# A helical minibinder against carbon monoxide dehydrogenase

The site considered here, on a carbon monoxide dehydrogenase from Chloroflexota, poses a problem of mixed chemistry. Leucines, isoleucines and valines from its helices and strands lie beside arginines and glycine-containing loops, so a binder has to settle against both oily and polar surfaces.

The target sequence, which may be one domain of the enzyme: MKLSGTHKFKATSAQVFTAILTPAVLQAASGANGVEFVNPNTLRVEITTPLPGLKGPYELFLNIVNRQDPSYLELQLTRQGRGGSINALAKISLADEVGGSLLTYDANADLEGTVAIANNPLGQGLVKNSLNGFFKNLEKEIEKAYV

The starting binder, a 94-residue miniprotein: DEEEEEEEEEEEEENDRLILKLIKKNIFLALIILLLLLADHDPEEHDDDDGGSSSSNSKKIKRLIKRFMKILISYYLENANFNDDEEEEEEEEQ

Structure prediction before any mutation:
């Protein structure tokens, strides 16, 4: 799966860059149960669900595989499970513009097994819509920090 | 037999409500959860007696994951169409 898009922020590129890598902000924006660095380049994300028999907890590890502060970031997510695997790399660019900043992302995800259901055009649209939801949440959290 | 069916229907309705509430609150989180569940559980896997696990509970879990996926897709399709229709081209003069 290949995905690309943009999101306009009222915040500066430096503010957005910092927010993406701040555990408390990322936790609030993602809805995760917990986010913490386990080393300087790896975030542990803990997720729970309200679903009976499936409450979790579930762990994700988000790896910073490249960064150029405050304008560029590469994030890697890998998960191997009994039903399939997820290997994703997101390349994120940030640039200041009049009135705020522009985030541009280019992501490549290798989905195997049952997870590969998401590779169709409908699943790609759902993923892009969900990312837009995340960026809106992130902007709300940034606004709380700078009001 | 009939009592068991009523209990399953009540569970399914409550699960649907929980799923929809999650999606409406945070669609990004809902998608991440679905992908995690698909990665950790194979809902197309046939875990019968040979698997050595509780096949009734395993079937309920797989059915819940499939239901979650169905509801999330349906919600997205309804909101994608709704968003397209409402995108600032609905200013009609009367």
């Amino acid at each position: 799966m290949k995905l690309s898009g943009t999101h306009k922020f009222k915040a500066t590129s430096a503010q957005v860059f910092t927010a993406i890598l701040t555990p408390a902000v990322l936790q609030a924006a993602s809805g995760a149960n917990g986010v913490e660095f386990v080393n300087p380049n790896t975030l542990r994300v803990e997720i729970t669900t309200p679903l009976p028999g499936l409450k979790g907890p579930y762990e994700l590890f988000l790896n910073i595989v490249n960064r150029q502060d405050p304008s560029y970031l590469e994030l890697q997510l890998t998960r191997q499970g009994r039903g399939g695997s997820i290997n994703a790399l997101a390349k994120i660019s940030l640039a200041d513009e009049v009135g705020g900043s522009l985030l541009t992302y280019d992501a490549n995800a290798d989905l195997e097994g049952t997870v590969a259901i998401a590779n169709n055009p409908l699943g790609q649209g759902l993923v892009k819509n969900s990312l837009n939801g995340f960026f809106k949440n992130l902007e709300k959290e940034i606004e709380k920090a700078y009001v | 037999d009939e009592e068991e069916e009523e209990e399953e229907e009540e569970e399914e309705e409550e699960n649907d409500r929980l799923i929809l509430k999650l999606i409406k609150k945070n669609i990004f989180l809902a998608l991440i959860i679905l992908l995690l569940l698909l990665a950790d559980h194979d809902p197309e896997e046939h875990d019968d007696d040979d698997g050595g696990s509780s096949s009734s509970n395993s079937k309920k879990i797989k059915r819940l994951i499939k239901r979650f996926m169905k509801i999330l897709i349906s919600y997205y399709l309804e909101n994608a169409n709704f968003n397209d229709d409402e995108e600032e081209e609905e200013e009609e003069e009367q």

The binder's second helix makes most of the contacts, flanked by the first and third. In each round a script makes one or more replacements in the parent, the best design so far. Nothing is measured in a laboratory: the structures are predicted, and each effect is judged from a computed assessment of the interface.

## The second helix and the loop that follows it

Round 1 pairs D42->E with L64->S. In the parent, binder D42 lies in the loop after the second helix against target G83, while L64, in the third helix, rests on target L54. The pair is predicted to be tolerated, but brings no gain, and the parent stays. The longer E42 meets target R82 instead, S64 only grazes target L54, and binder L18 settles on target P50. The L64 contact seems dispensable, unless the other changes offset its loss.

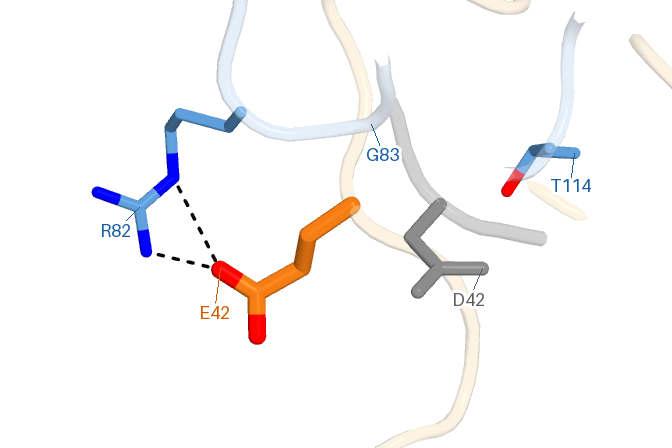
D42->E near target R82, G83 and T114, with the old side chain gray, the new one orange and target residues blue, as in the other close-ups. In every panel, a dashed line is a polar contact in that particular model; the text goes by what most predictions agree on, which may be fewer bonds.

Round 2 makes L35->N and L38->P, both in the second helix. Binder L35 lightly brushes target I86 and V115, and L38 lies against target T114 and V115. This variant ranks far lower and is discarded. The prediction cannot place it on the target with confidence, so its contacts are unknown. Proline lacks the amide hydrogen that a helix needs, and asparagine puts a polar group beside nonpolar target residues. Either could be responsible, and the round does not separate them.

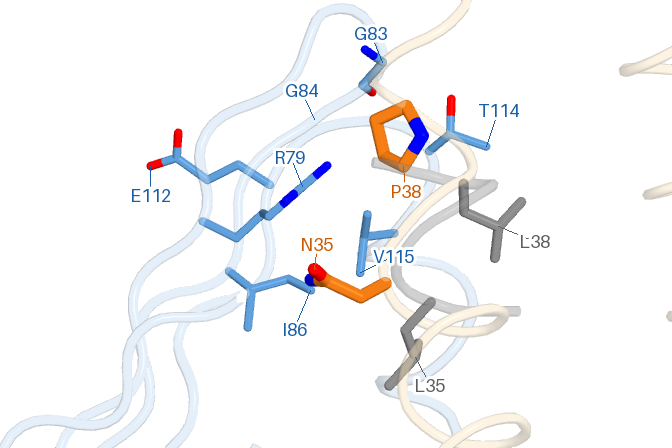
L35->N and L38->P, with the variant laid onto the parent's pose, near target I86, T114 and V115.

In round 3, D40->N removes the charge from a second-helix residue that forms a salt bridge with target R79. Predicted binding is essentially unchanged, and D40 is retained. N40 lies against target Y58 instead. Binder A39 loses its backbone hydrogen bonds to target R82 and G83, while binder I32 gains contact with target I47. The salt bridge appears to be optional, perhaps because water competes for such charges.

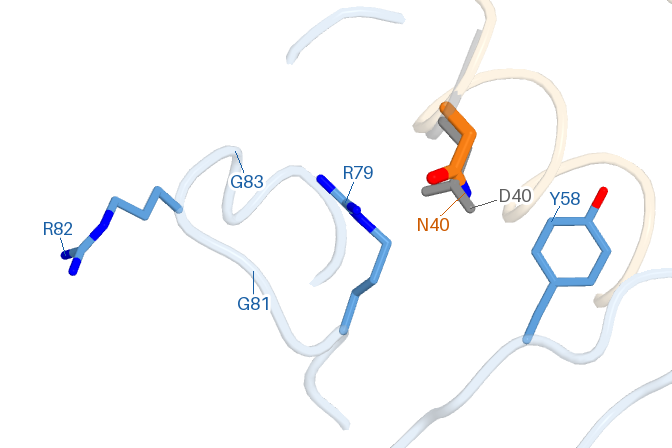
D40->N among target Y58, R79, R82 and G83.

Round 4 tests D47->V, farther along the binder loop, where the aspartate has no lasting contact with the target. The variant ranks level with the parent and is not kept. Valine finds no steady partner either, which probably explains why exchanging an acid for a nonpolar group matters so little.

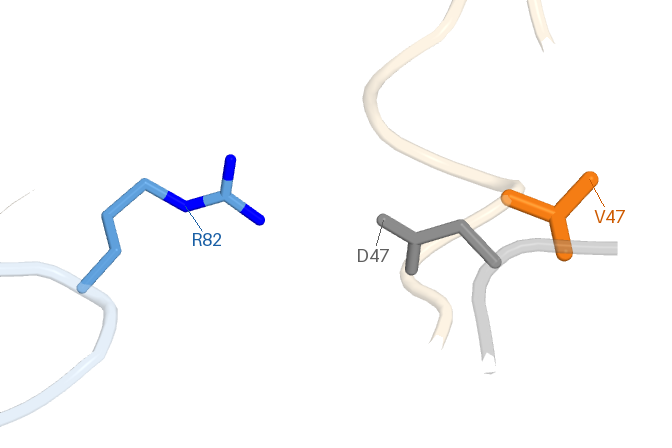
D47->V, shown with target R82.

## Around the target's 47–54 segment and its helices

Round 5 combines L18->G in the first helix with I33->F in the second. Binder L18 skims target P50, L51 and P52, and I33 sits on target I47 and T49. Predicted binding is weaker, so both are dropped. G18 retains only a faint contact with target L51, and F33 keeps target T49 but exchanges I47 for Y58.

The neighbors rearrange as well. Binder L36 loses target I47 and Y58, and binder H41 leaves target L54 and makes a backbone hydrogen bond with target G83. Binder L29 and A39 pick up target I47 and I86, respectively. The bulky ring may crowd out L36, or glycine may loosen the first helix; neither replacement is tested alone.

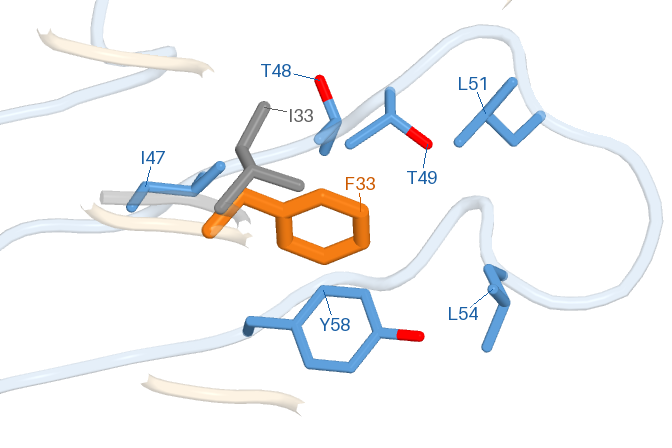
I33->F beside target I47, T49, L54 and Y58.

Round 6 introduces E44->Q at a binder loop position without a steady target contact. The replacement is predicted to be neutral, and the parent carries on. Q44 just reaches target I117, apparently too lightly to matter.

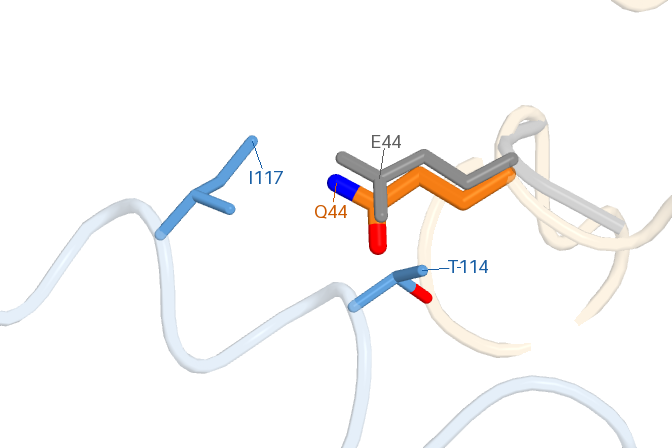
E44->Q near target T114 and I117.

L18->F and D47->N make up round 7. Binder L18 is at the fringe of the target's P50–P52 stretch, and binder D47 has no regular partner. The ranking hardly moves, and neither is adopted. F18 lies against target P50, as aromatic rings often do with proline, while N47 stays free. Binder N15 loses target P52 and binder L38 loses target T114, so the new packing may simply be traded for old.

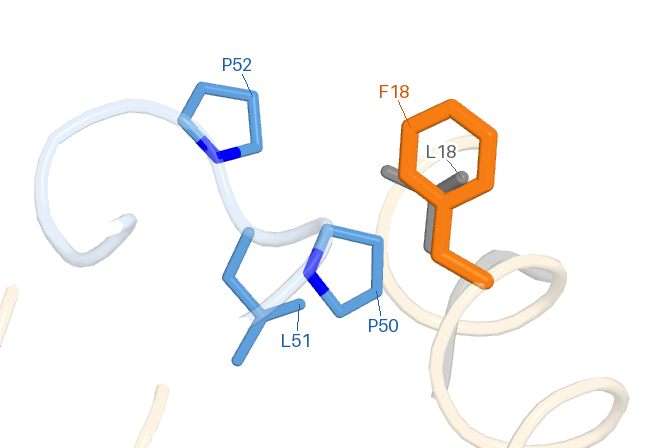
L18->F beside target P50, L51 and P52.

Round 8 alters the start of the second helix with I27->P and L31->V. Binder I27 contacts target S130, and L31 lies across L126, V127 and S130 of the same target helix. Together they are predicted to be tolerated, without displacing the parent. P27 barely reaches target S130, but the shorter V31 keeps all of leucine's partners. Binder L29 gains target I47, L35 gains target V115, and H41 forms a backbone hydrogen bond to target T114, which binder L38 no longer touches. Proline is probably accepted because a helix's first turn does not need its amide hydrogen.

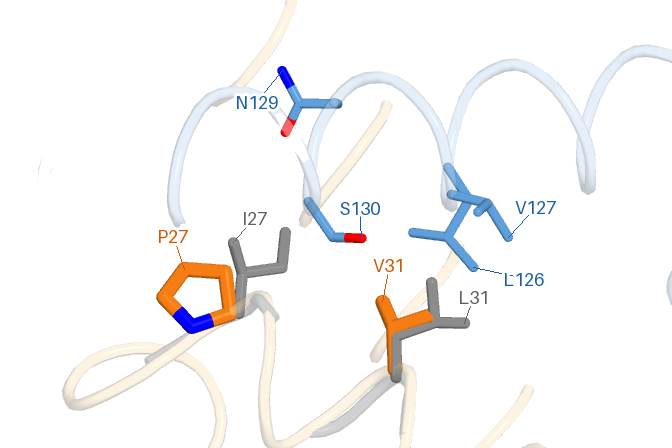
I27->P and L31->V against target L126, V127, N129 and S130.

## The target's 79–86 hairpin and the binder's third helix

Round 9 makes the single replacement A39->V, near the end of the second helix. The backbone of binder A39 hydrogen-bonds to the backbone of target R82, G83 and G84. The replacement is predicted to be advantageous, and this variant becomes the parent. V39 preserves those bonds and adds packing against target R79, Q80, S85, I86 and V115, although binder L38 loses target T114. The likely reason is that valine's branched side chain fills space that alanine leaves empty, without pushing the two backbones apart.

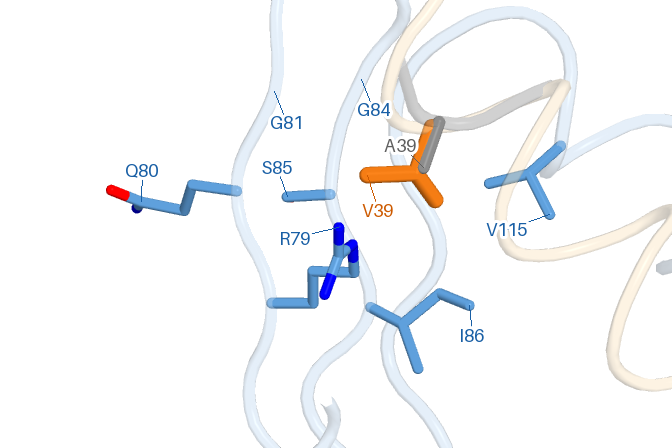
A39->V among target R79, Q80, G84, S85, I86 and V115.

Round 10 tries N81->L in the binder's third helix, at a residue that does not engage the target. The variant ranks alongside the new parent and is set aside. Leucine also stays out of contact, so its nonpolar surface presumably has nothing to cover.

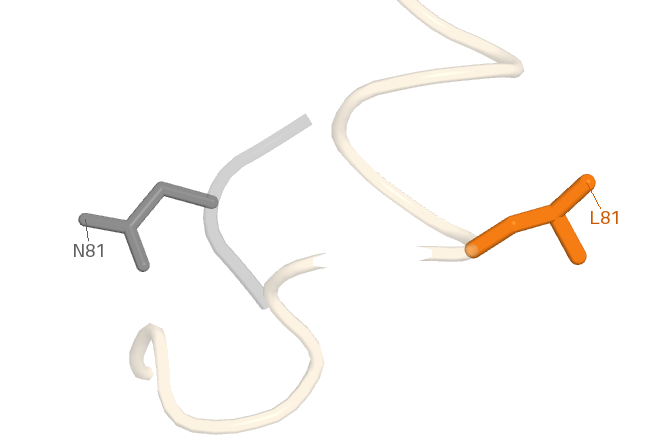
N81->L, with the parent laid onto the new pose and no target residue close enough to draw.

## The target's 29–31 backbone

Round 11 joins L29->N to L31->V. Binder L29, early in the second helix, rests on target G31, while binder L31 covers target L126, V127 and S130. Predicted binding is stronger, and both replacements pass into the parent. N29 still lies against target G31 and now hydrogen-bonds to the backbone of target S30 and G31. V31 keeps the same partners as leucine. Binder N26 shifts its hydrogen bond from the backbone of target S30 to that of A29, and binder L22 and L35 come to rest on target P50 and V115, respectively.

Asparagine plausibly satisfies backbone groups at the end of a target helix that leucine can only cover. Since L31->V brings no gain in round 8, L29->N is the likelier contributor. However, that round has a different parent and also includes I27->P, so the credit remains uncertain.

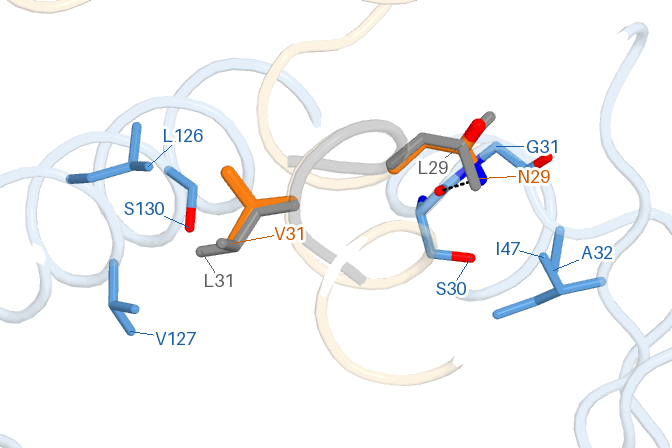
L29->N and L31->V with target S30, G31, L126, V127 and S130.

## Along the third helix

Round 12 applies F82->L and E86->Q, both at third-helix positions with no persistent target contact. The prediction is indifferent to the pair, and the parent stands. Neither new side chain engages the target. Binder V31 loses target V127 and binder L36 loses target Y58, distant shifts that the replacements do not readily explain.

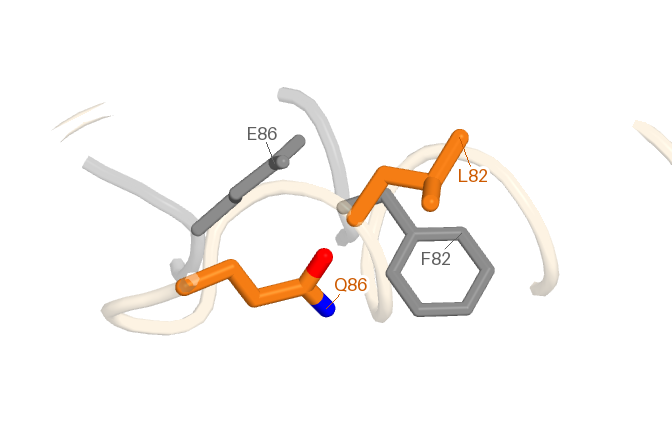
F82->L and E86->Q, with no target residue near enough to show.

In round 13, Y76->F removes a hydroxyl from the third helix. Binder Y76 lies against target L122, G125, L126 and N129, and hydrogen-bonds to the backbone of G125. The replacement is predicted to be tolerated, with no advantage, so tyrosine stays. F76 keeps the packing without the hydrogen bond, which suggests that the hydroxyl adds little to what the ring provides.

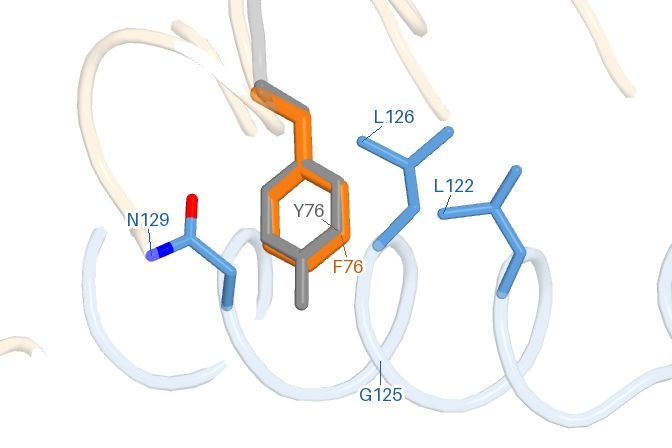
Y76->F against target L122, G125, L126 and N129.

Round 14 pairs K60->R with E86->Q; neither binder residue has a steady partner on the target. Predicted binding stays about the same, and the variant is not carried forward. R60 and Q86 likewise remain unengaged, as might be expected of conservative changes away from the interface.

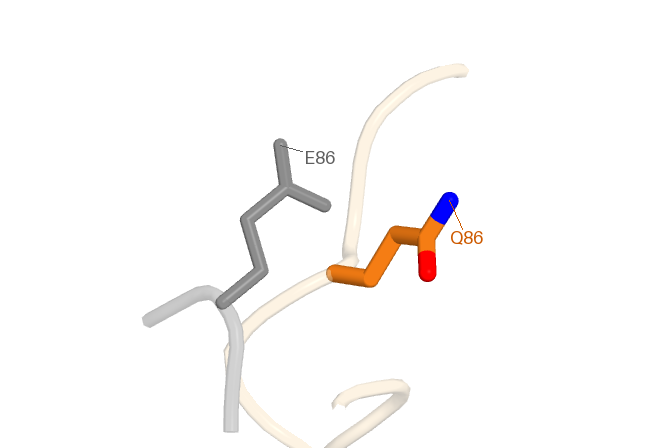
E86->Q, with the parent laid onto the new pose and no target residue within drawing range.

Round 15 makes E89->I in the binder's acidic C-terminal stretch, which is clear of the target at this position. The variant ranks much like the parent and is not adopted. I89 makes no lasting contact, and binder L36 loses target Y58 for no evident reason.

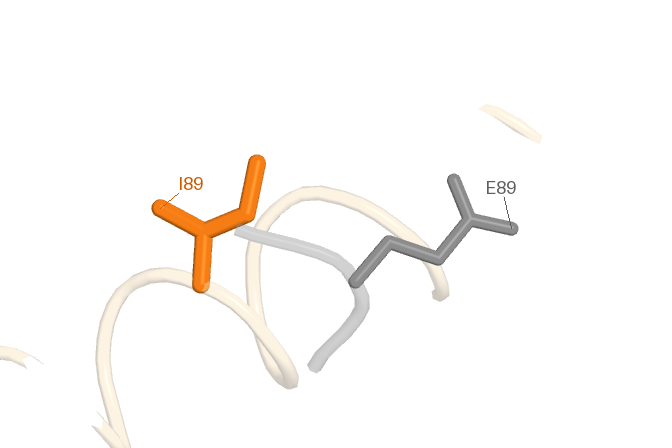
E89->I, with the parent laid onto the new pose and no target residue nearby.

## The assembled interface

The best design overall comes from round 11 and carries L29->N, L31->V and A39->V. It ranks higher than the starting binder, and its interface is predicted with confidence.

Its sequence: DEEEEEEEEEEEEENDRLILKLIKKNIFNAVIILLLLLVDHDPEEHDDDDGGSSSSNSKKIKRLIKRFMKILISYYLENANFNDDEEEEEEEEQ

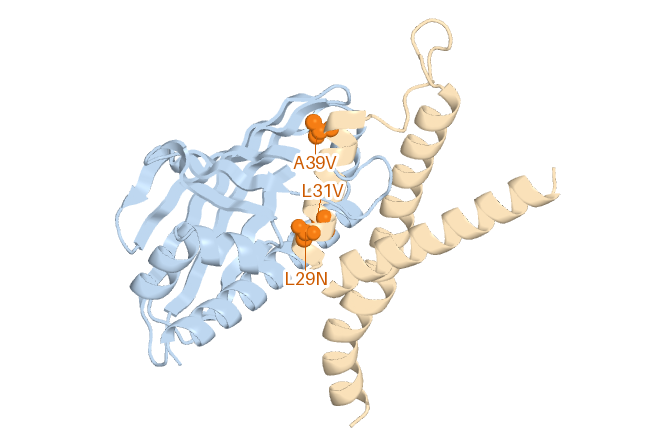
The whole final complex, with the target pale blue, the binder pale orange and the side chains that differ from the start as orange spheres.

## What the target asks of a binder

The predictions favor a largely nonpolar second helix with hydrogen bonds to the target backbone near both ends. At binder position 39 they favor valine over alanine, packed between the target's hairpin and V115. At position 29 they favor asparagine facing target S30 and G31, at least together with V31, which covers target L126, V127 and S130.

The rest of the modelled core is hydrophobic. Binder F28 meets target L131 and F134, binder I32, I33, L36 and L37 spread over target I47, L54 and Y58, and binder L35 and L38 cover target V115. From the third helix, F68 meets target L51, while L72, I73, Y76 and L77 cover target L122 and L126. Many of these are never varied, so their importance is inferred from contacts. Position 76 accepts either tyrosine or phenylalanine, and position 40 need not be charged.

The combinations to avoid are asparagine at 35 with proline at 38, which is predicted to be severely damaging, and glycine at 18 with phenylalanine at 33, which is damaging to a lesser degree. The replacements tried at binder positions with no steady target contact leave predicted binding about where it is.